The starting design is an 83-residue minibinder that lays two helices against the strands and loops of an archaeal lipoyl-binding domain-containing protein.

Target: MQIEEFEFPEDRYYLKNHAWLKQSNDSIQVGITSLGESLSKGIVHIDLPDPGDVIEAGDILIAYETIKAVSQITLPFNSIVAEVNEILWETPNKINENSYETWIVSVKGEPSHYMKVDEACTYYKELIKKERNRYTQ

Starting design: SPEDLLSVEEKAANLKARLKRAFADNPGVEISVVPEGGKIVIRLRTKLVDLEVAVDSSVPYDEIVRAAWKLARQFSAKLRRAQ

The two are predicted to dock like this:
């Protein structure tokens, strides 16, 4: 599903913080949407947790940094880190190249408070409208 | 990395600037990054939470950065629970 130039694939779920969640066997892969990475061009550093870390809902799971800003991803549910995408320590800009193909961490947990693609598109359509007004002023 | 050629003072200043960007929405967080005795001491402080870590200044700069971001995650989690 697509709004303007930003694609929202129908095979995963979405959070309000530009994260996508995709079920993969026994775990949930977490990444950044194309809209999210467009707002954070040129990722130069990503902070990854360790496998086995217990992450309470609302705690920082991932932080990513550009020369201008630092952004973070939190989950609205409790989780345990299963795997981290180790290549991102050296090449974090792969997220900018293809964000939907580049999972960042995988977690185990009971996902909740996520949006299906239709709700996500409604939410992010309003967010894009708001962000455009901010940038055009 | 090119940053490994920076002086300890330049590494500390660079890291402090990066942490300021990380806490841009939290202006009450006091950030200190100070070279001290062959280490870089990183401290994050509010009235509710006060955490620090010291890292050997001779290690690769990326290792110092990773320690700083781990401290920032721990600090943010404790601050959330204290509020």

Every structure and binding outcome here is computed, and none is measured.

From the binder's first helix, Arg18 and Arg21 form salt bridges with target Glu65, while Ala22 rests on target Val70. Along the second, Val65, Arg66 and Trp69 supply packing, and Arg73, Arg80 and Arg81 pair with acidic target side chains. Each variant is made from the best design so far, called the parent.

Val65Leu with Trp69His makes predicted binding far weaker. In the parent, both residues lie against target His45, and the tryptophan also covers target Asp47 and Val70. Histidine offers a smaller, more polar ring and leucine adds bulk, but the variant cannot be placed reliably, so either change could be responsible.

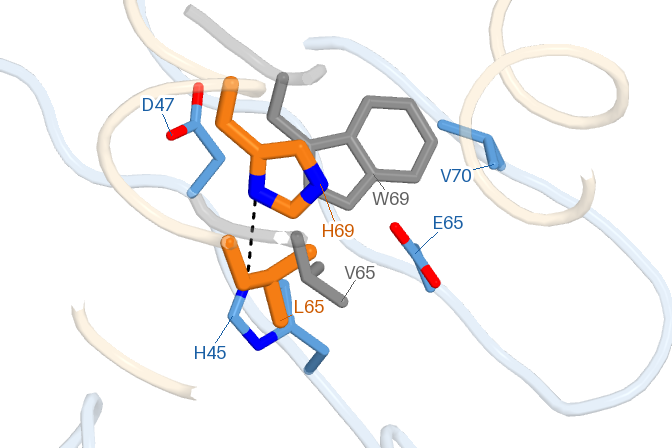
Trp69His and Val65Leu are shown with old side chains in gray, new ones in orange, and target His45, Asp47, Glu65 and Val70 in blue. Dashes in these pictures mark polar contacts in a single prediction; the text goes by what most predictions agree on, which may be fewer bonds.

With Arg18Asn and Val65Ser, predicted affinity is much lower. Asparagine is short and neutral, so it cannot reproduce the salt bridge to target Glu65, and serine has less nonpolar surface than valine to set against target His45.

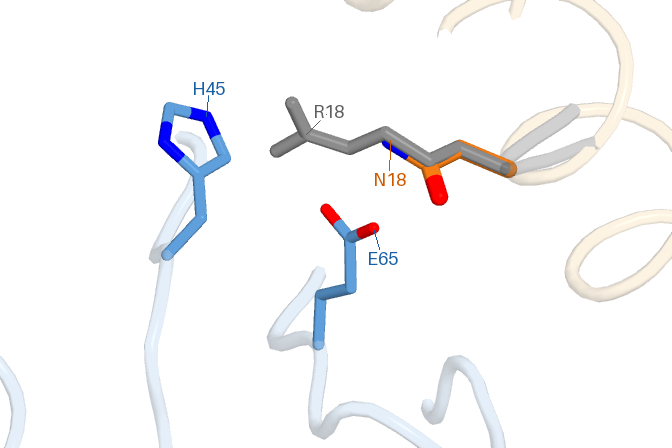
Arg18Asn, overlaid on the parent's pose, appears with target His45 and Glu65.

The pair Ala22Met and Arg81Asp is predicted to be very harmful. Binder Arg81 bridges target Glu56 and Asp59, which would probably repel an aspartate. Methionine may also crowd the spot where alanine meets target Val70.

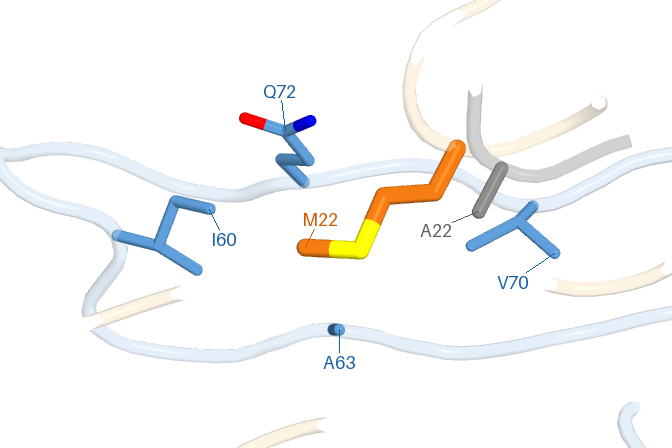
Ala22Met is shown with target Ile60, Ala63, Val70 and Gln72.

Combining Arg66Gln with Ser76Asp gives much weaker predicted binding. The long arginine lies against target Trp89, and aromatic rings are good partners for cationic groups. The serine only grazes target Ile60, where aspartate would bring a charge close to a hydrophobic side chain.

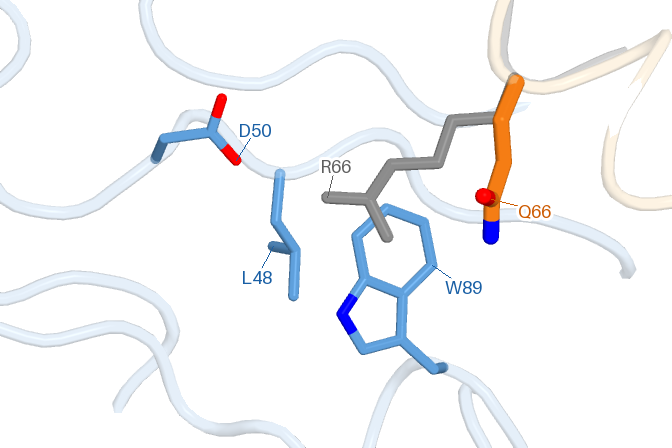
Arg66Gln is shown with target Leu48, Asp50 and Trp89.

For Arg21His with Arg81Lys, predicted affinity is far lower. Histidine, shorter and mostly neutral, is unlikely to match binder Arg21, which pairs with target Glu65 and leans on target Lys68 and Ala69. Lysine keeps the charge at position 81, though its single amino group may span target Glu56 and Asp59 less easily.

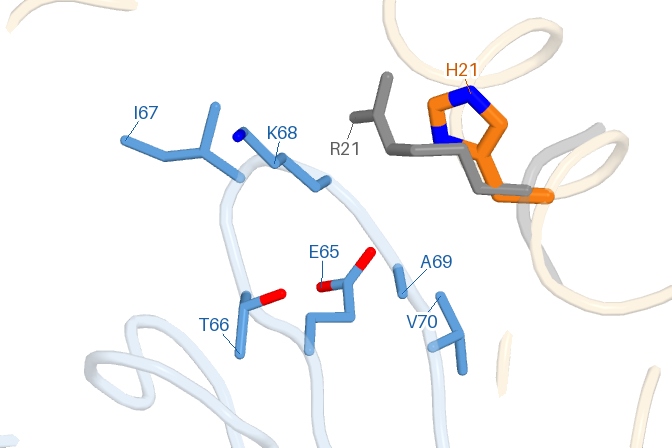
Arg21His appears beside the target stretch from Glu65 to Val70.

Arg21Met together with Ala77Glu is predicted to be strongly harmful. Methionine retains a long chain but has no charge to offer target Glu65. The alanine just brushes target Asp59, so a glutamate there may set two acids side by side.

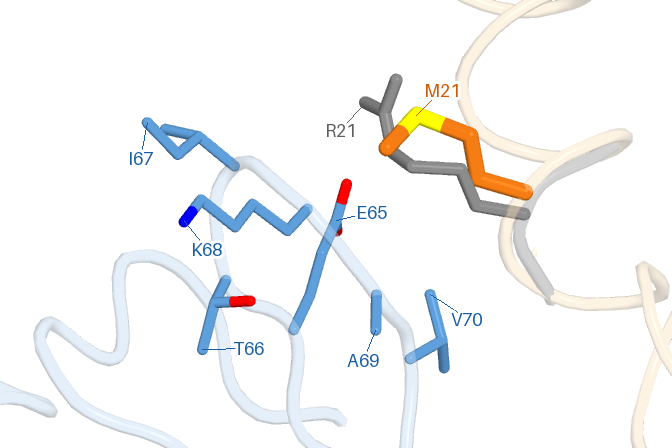
Arg21Met, overlaid on the parent's pose, appears with target Glu65 through Val70.

Arg73Leu alone leaves predicted binding far weaker. The arginine, on the second helix, forms a salt bridge with target Asp47 and rests against target Ile60. Leucine could in principle supply packing, yet no dependable binding mode emerges, suggesting that charge or reach matters here.

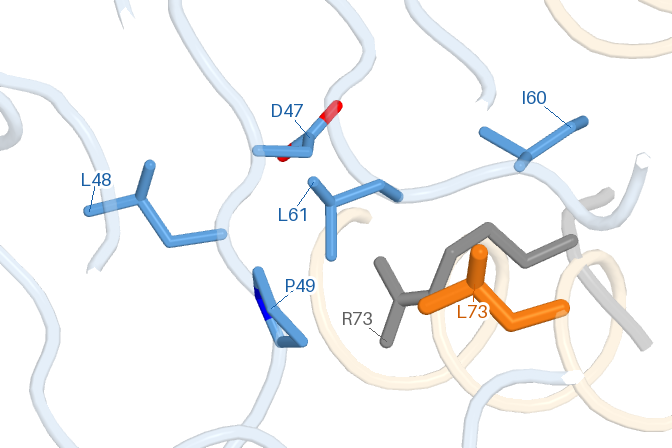
Arg73Leu is shown with target Asp47, Leu48, Pro49 and Ile60.

Predicted affinity is much lower with Arg21Ser and Arg81Glu. Serine gives up the ion pair with target Glu65, while glutamate reverses the charge facing target Glu56 and Asp59. Both helices thus stand to lose an electrostatic anchor.

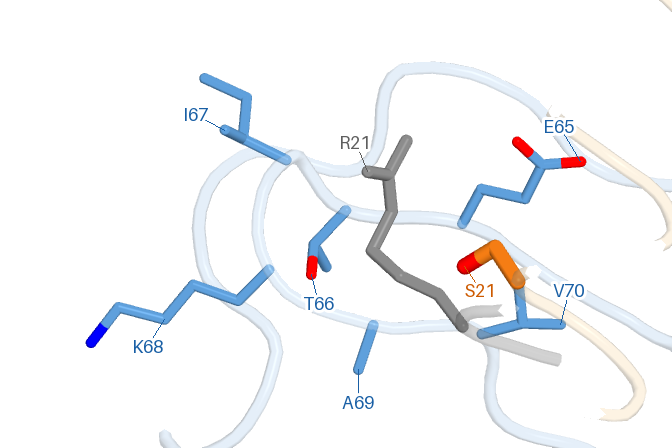
Arg21Ser is shown with target Glu65 through Val70.

The variant carrying Arg18Ala and Arg73Ile has far weaker predicted binding. Neither hydrocarbon side chain can form a salt bridge, so target Glu65 and Asp47 each lose a partner. The cost cannot be divided between the changes.

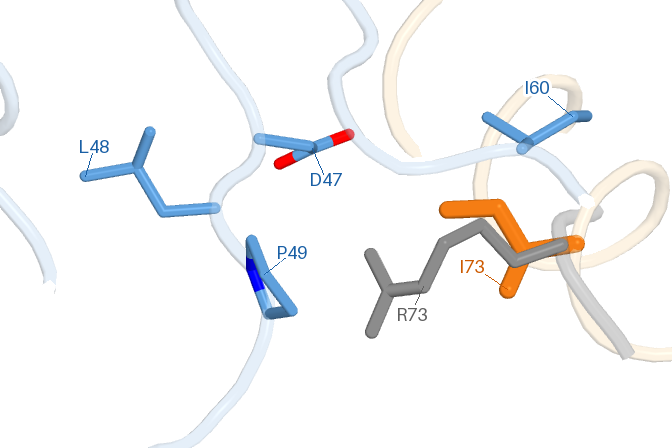
Arg73Ile appears with target Asp47, Leu48, Pro49 and Ile60.

On its own, Arg73Met is predicted to be very harmful. Methionine mimics arginine's flexible stem better than leucine does and might still reach target Ile60. Its failure points to the charged tip, which pairs with target Asp47, as the feature that counts.

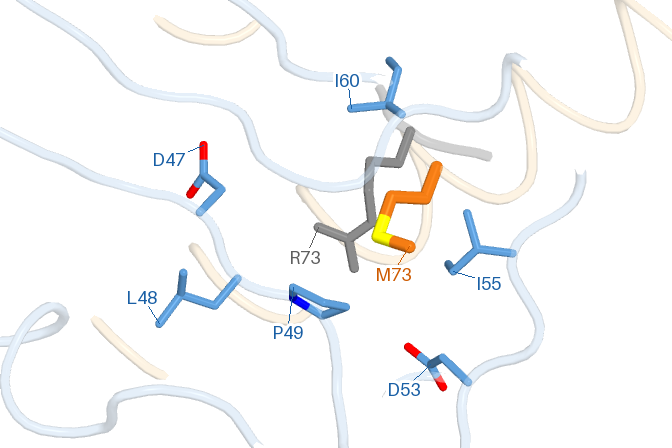
Arg73Met is shown with target Asp47, Asp53, Ile55 and Ile60.

Val65Ile plus Arg81Met brings much lower predicted affinity. Isoleucine adds just one carbon beside target His45, whereas methionine removes the salt bridges to target Glu56 and Asp59. The latter is the larger chemical difference, although neither change is tested separately.

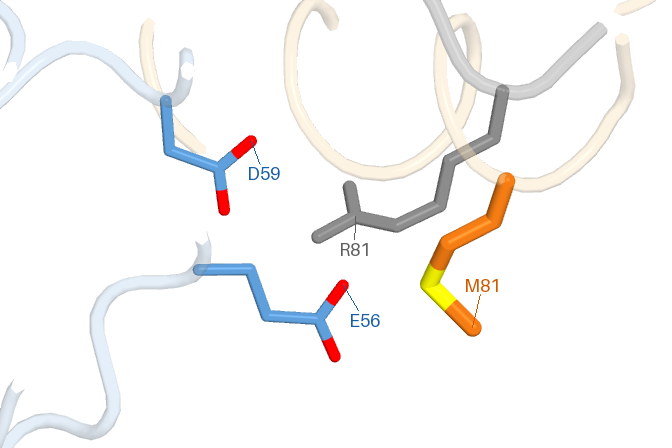
Arg81Met appears with target Glu56 and Asp59.

When Arg18Tyr and Arg81Phe are combined, predicted binding is far weaker. Neutral rings replace the cations that served target Glu65, Glu56 and Asp59. Aromatic bulk seems a poor substitute for charge opposite these carboxylates.

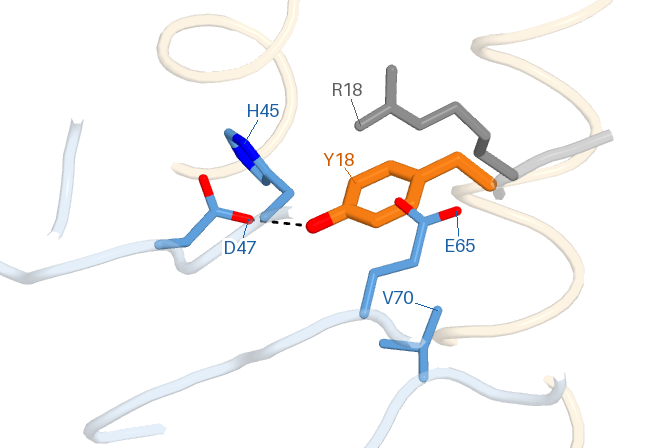
Arg18Tyr is shown with target His45, Asp47, Glu65 and Val70.

Arg66Tyr with Trp69Met is predicted to be severely harmful. Tyrosine puts a rigid, uncharged ring where arginine met target Trp89, and methionine lacks the flat face that covered target His45, Asp47 and Val70. With no trustworthy model of this complex, it is unclear which matters more.

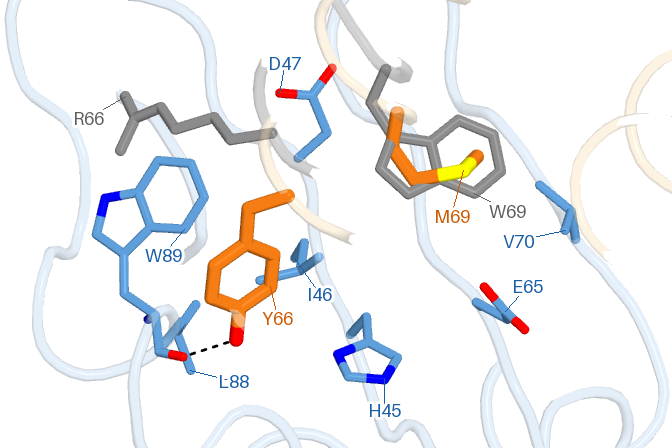
Arg66Tyr and Trp69Met appear with target His45, Asp47, Val70 and Trp89.

With Gly28Glu and Trp69Phe, predicted binding is stronger, and this variant becomes the parent. Phenylalanine keeps the packing against target Asp47 and Val70 but gives up target His45. Binder position 28 lies in a loop and makes no lasting contact before or after. A compact nonpolar ring may fit better, but the contacts do not explain the gain or assign it to either change.

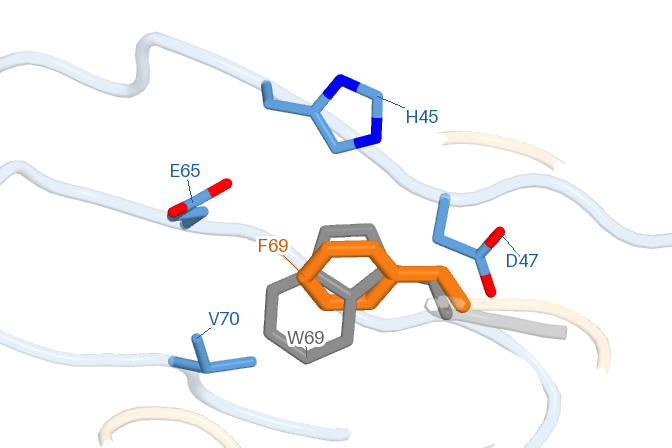
Trp69Phe is shown with target His45, Asp47, Glu65 and Val70.

In this new parent, Arg73Ala makes predicted affinity far lower. A methyl group cannot pair with target Asp47 and offers little to target Ile60. Nonpolar replacements thus fail whether small or large, consistent with a need for the salt bridge.

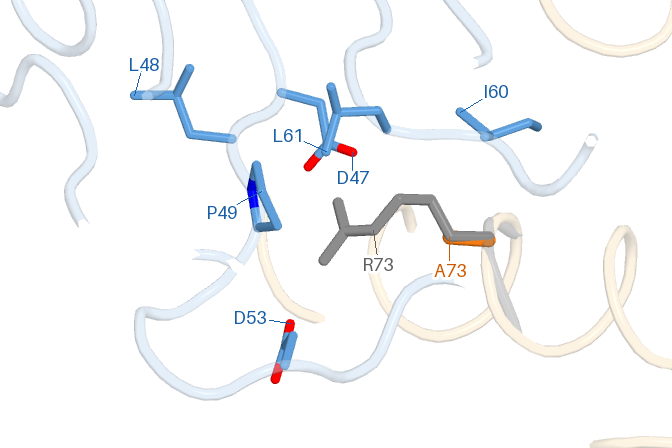
Arg73Ala, overlaid on the parent's pose, appears with target Asp47, Leu48 and Ile60.

Ala72Arg is predicted to be helpful and is carried forward. The alanine, on the second helix, has no persistent contact with the target, whereas arginine reaches far enough to hydrogen-bond with target Gln72. The gain belongs to this single change, and the new bond is its likely source.

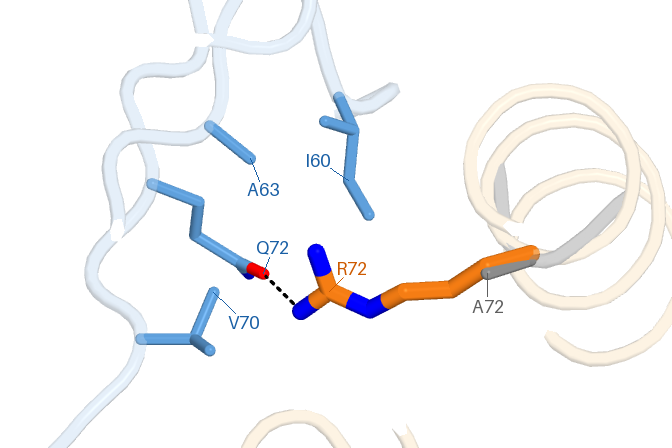
Ala72Arg is shown with target Ile60, Ala63, Val70 and Gln72.

Ser7Pro with Arg21Lys yields higher predicted affinity, and both changes join the parent. Before the change, binder Arg21 pairs with target Glu65 and touches target Lys68. Lysine preserves that salt bridge, nestles against target Glu65 and Ile67 through Val70, and hydrogen-bonds to the backbone of target Thr66 and Ile67. Its compact ammonium group plausibly suits this turn. Binder position 7, in a loop, has no stable contact in either form, though proline could contribute indirectly.

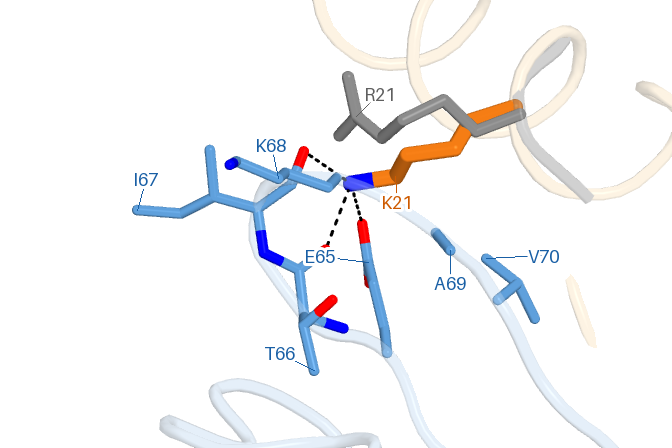
Arg21Lys appears with target Glu65 through Val70.

After Lys21Leu and Ala22Met, predicted binding is much weaker. Leucine touches only target Val70, losing the salt bridge and backbone hydrogen bonds, and methionine meets the same valine that alanine did. The second helix also loses packing, of binder Phe69 on target Val70, binder Arg73 on target Asp47, and binder Ser76 on target Ile60. The pair may therefore shift how the whole binder sits.

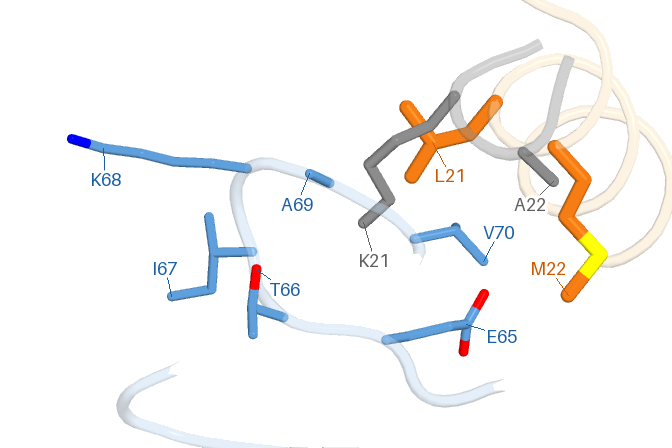
Lys21Leu and Ala22Met are shown with target Glu65 through Val70.

Arg66Gly combined with Arg80Thr is predicted to be highly harmful. Glycine leaves no side chain for target Trp89 and tends to destabilize helices. Threonine is probably too short to replace an arginine that hydrogen-bonds to the target's Ala57 backbone, lies over its Gly58 and pairs with its Asp59.

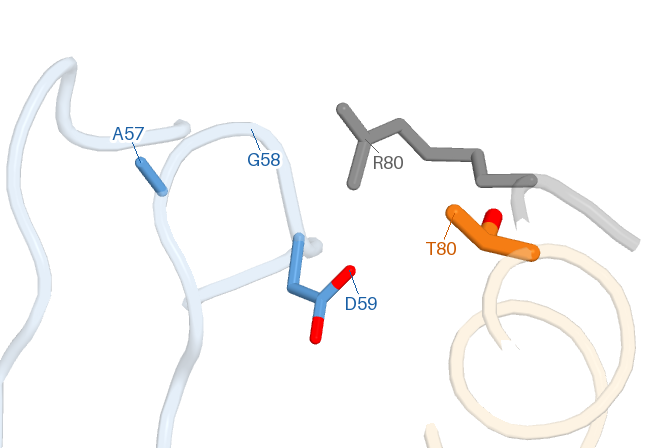
Arg80Thr appears with target Ala57, Gly58 and Asp59.

The best design carries Ser7Pro, Arg21Lys, Gly28Glu, Trp69Phe and Ala72Arg. Its interface is modelled with confidence, and its predicted binding is far stronger than that of the starting design.

Final design: SPEDLLPVEEKAANLKARLKKAFADNPEVEISVVPEGGKIVIRLRTKLVDLEVAVDSSVPYDEIVRAAFKLRRQFSAKLRRAQ

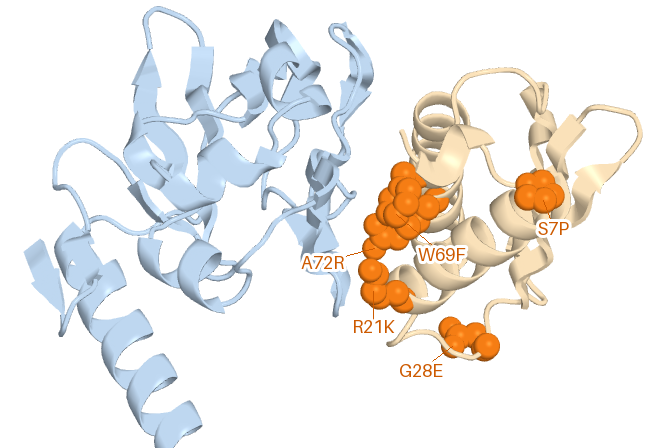
The final complex shows the target in pale blue and the binder in pale orange, with side chains that differ from the start as orange spheres.

Against this target, the predictions favor long, positively charged side chains around a small nonpolar patch. Binder Arg18 and Lys21 serve target Glu65, with the lysine also engaging the adjoining backbone. Binder Arg80 and Arg81 cover the acidic target loop from Glu56 to Asp59, and binder Lys70 pairs with target Asp50. Single changes give the firmest support to binder Arg73, opposite target Asp47, and binder Arg72, reaching target Gln72.

For packing, the predictions favor a nonpolar aromatic ring at binder position 69 and a small residue at 22, both against target Val70, with binder Val65 on target His45 and binder Arg66 on target Trp89. These preferences rest on paired changes and are less certain. The predictions argue against neutralizing or reversing the interface's positive charges, against placing acids near target Asp59 and Ile60, and against trading a salt bridge for hydrophobic bulk.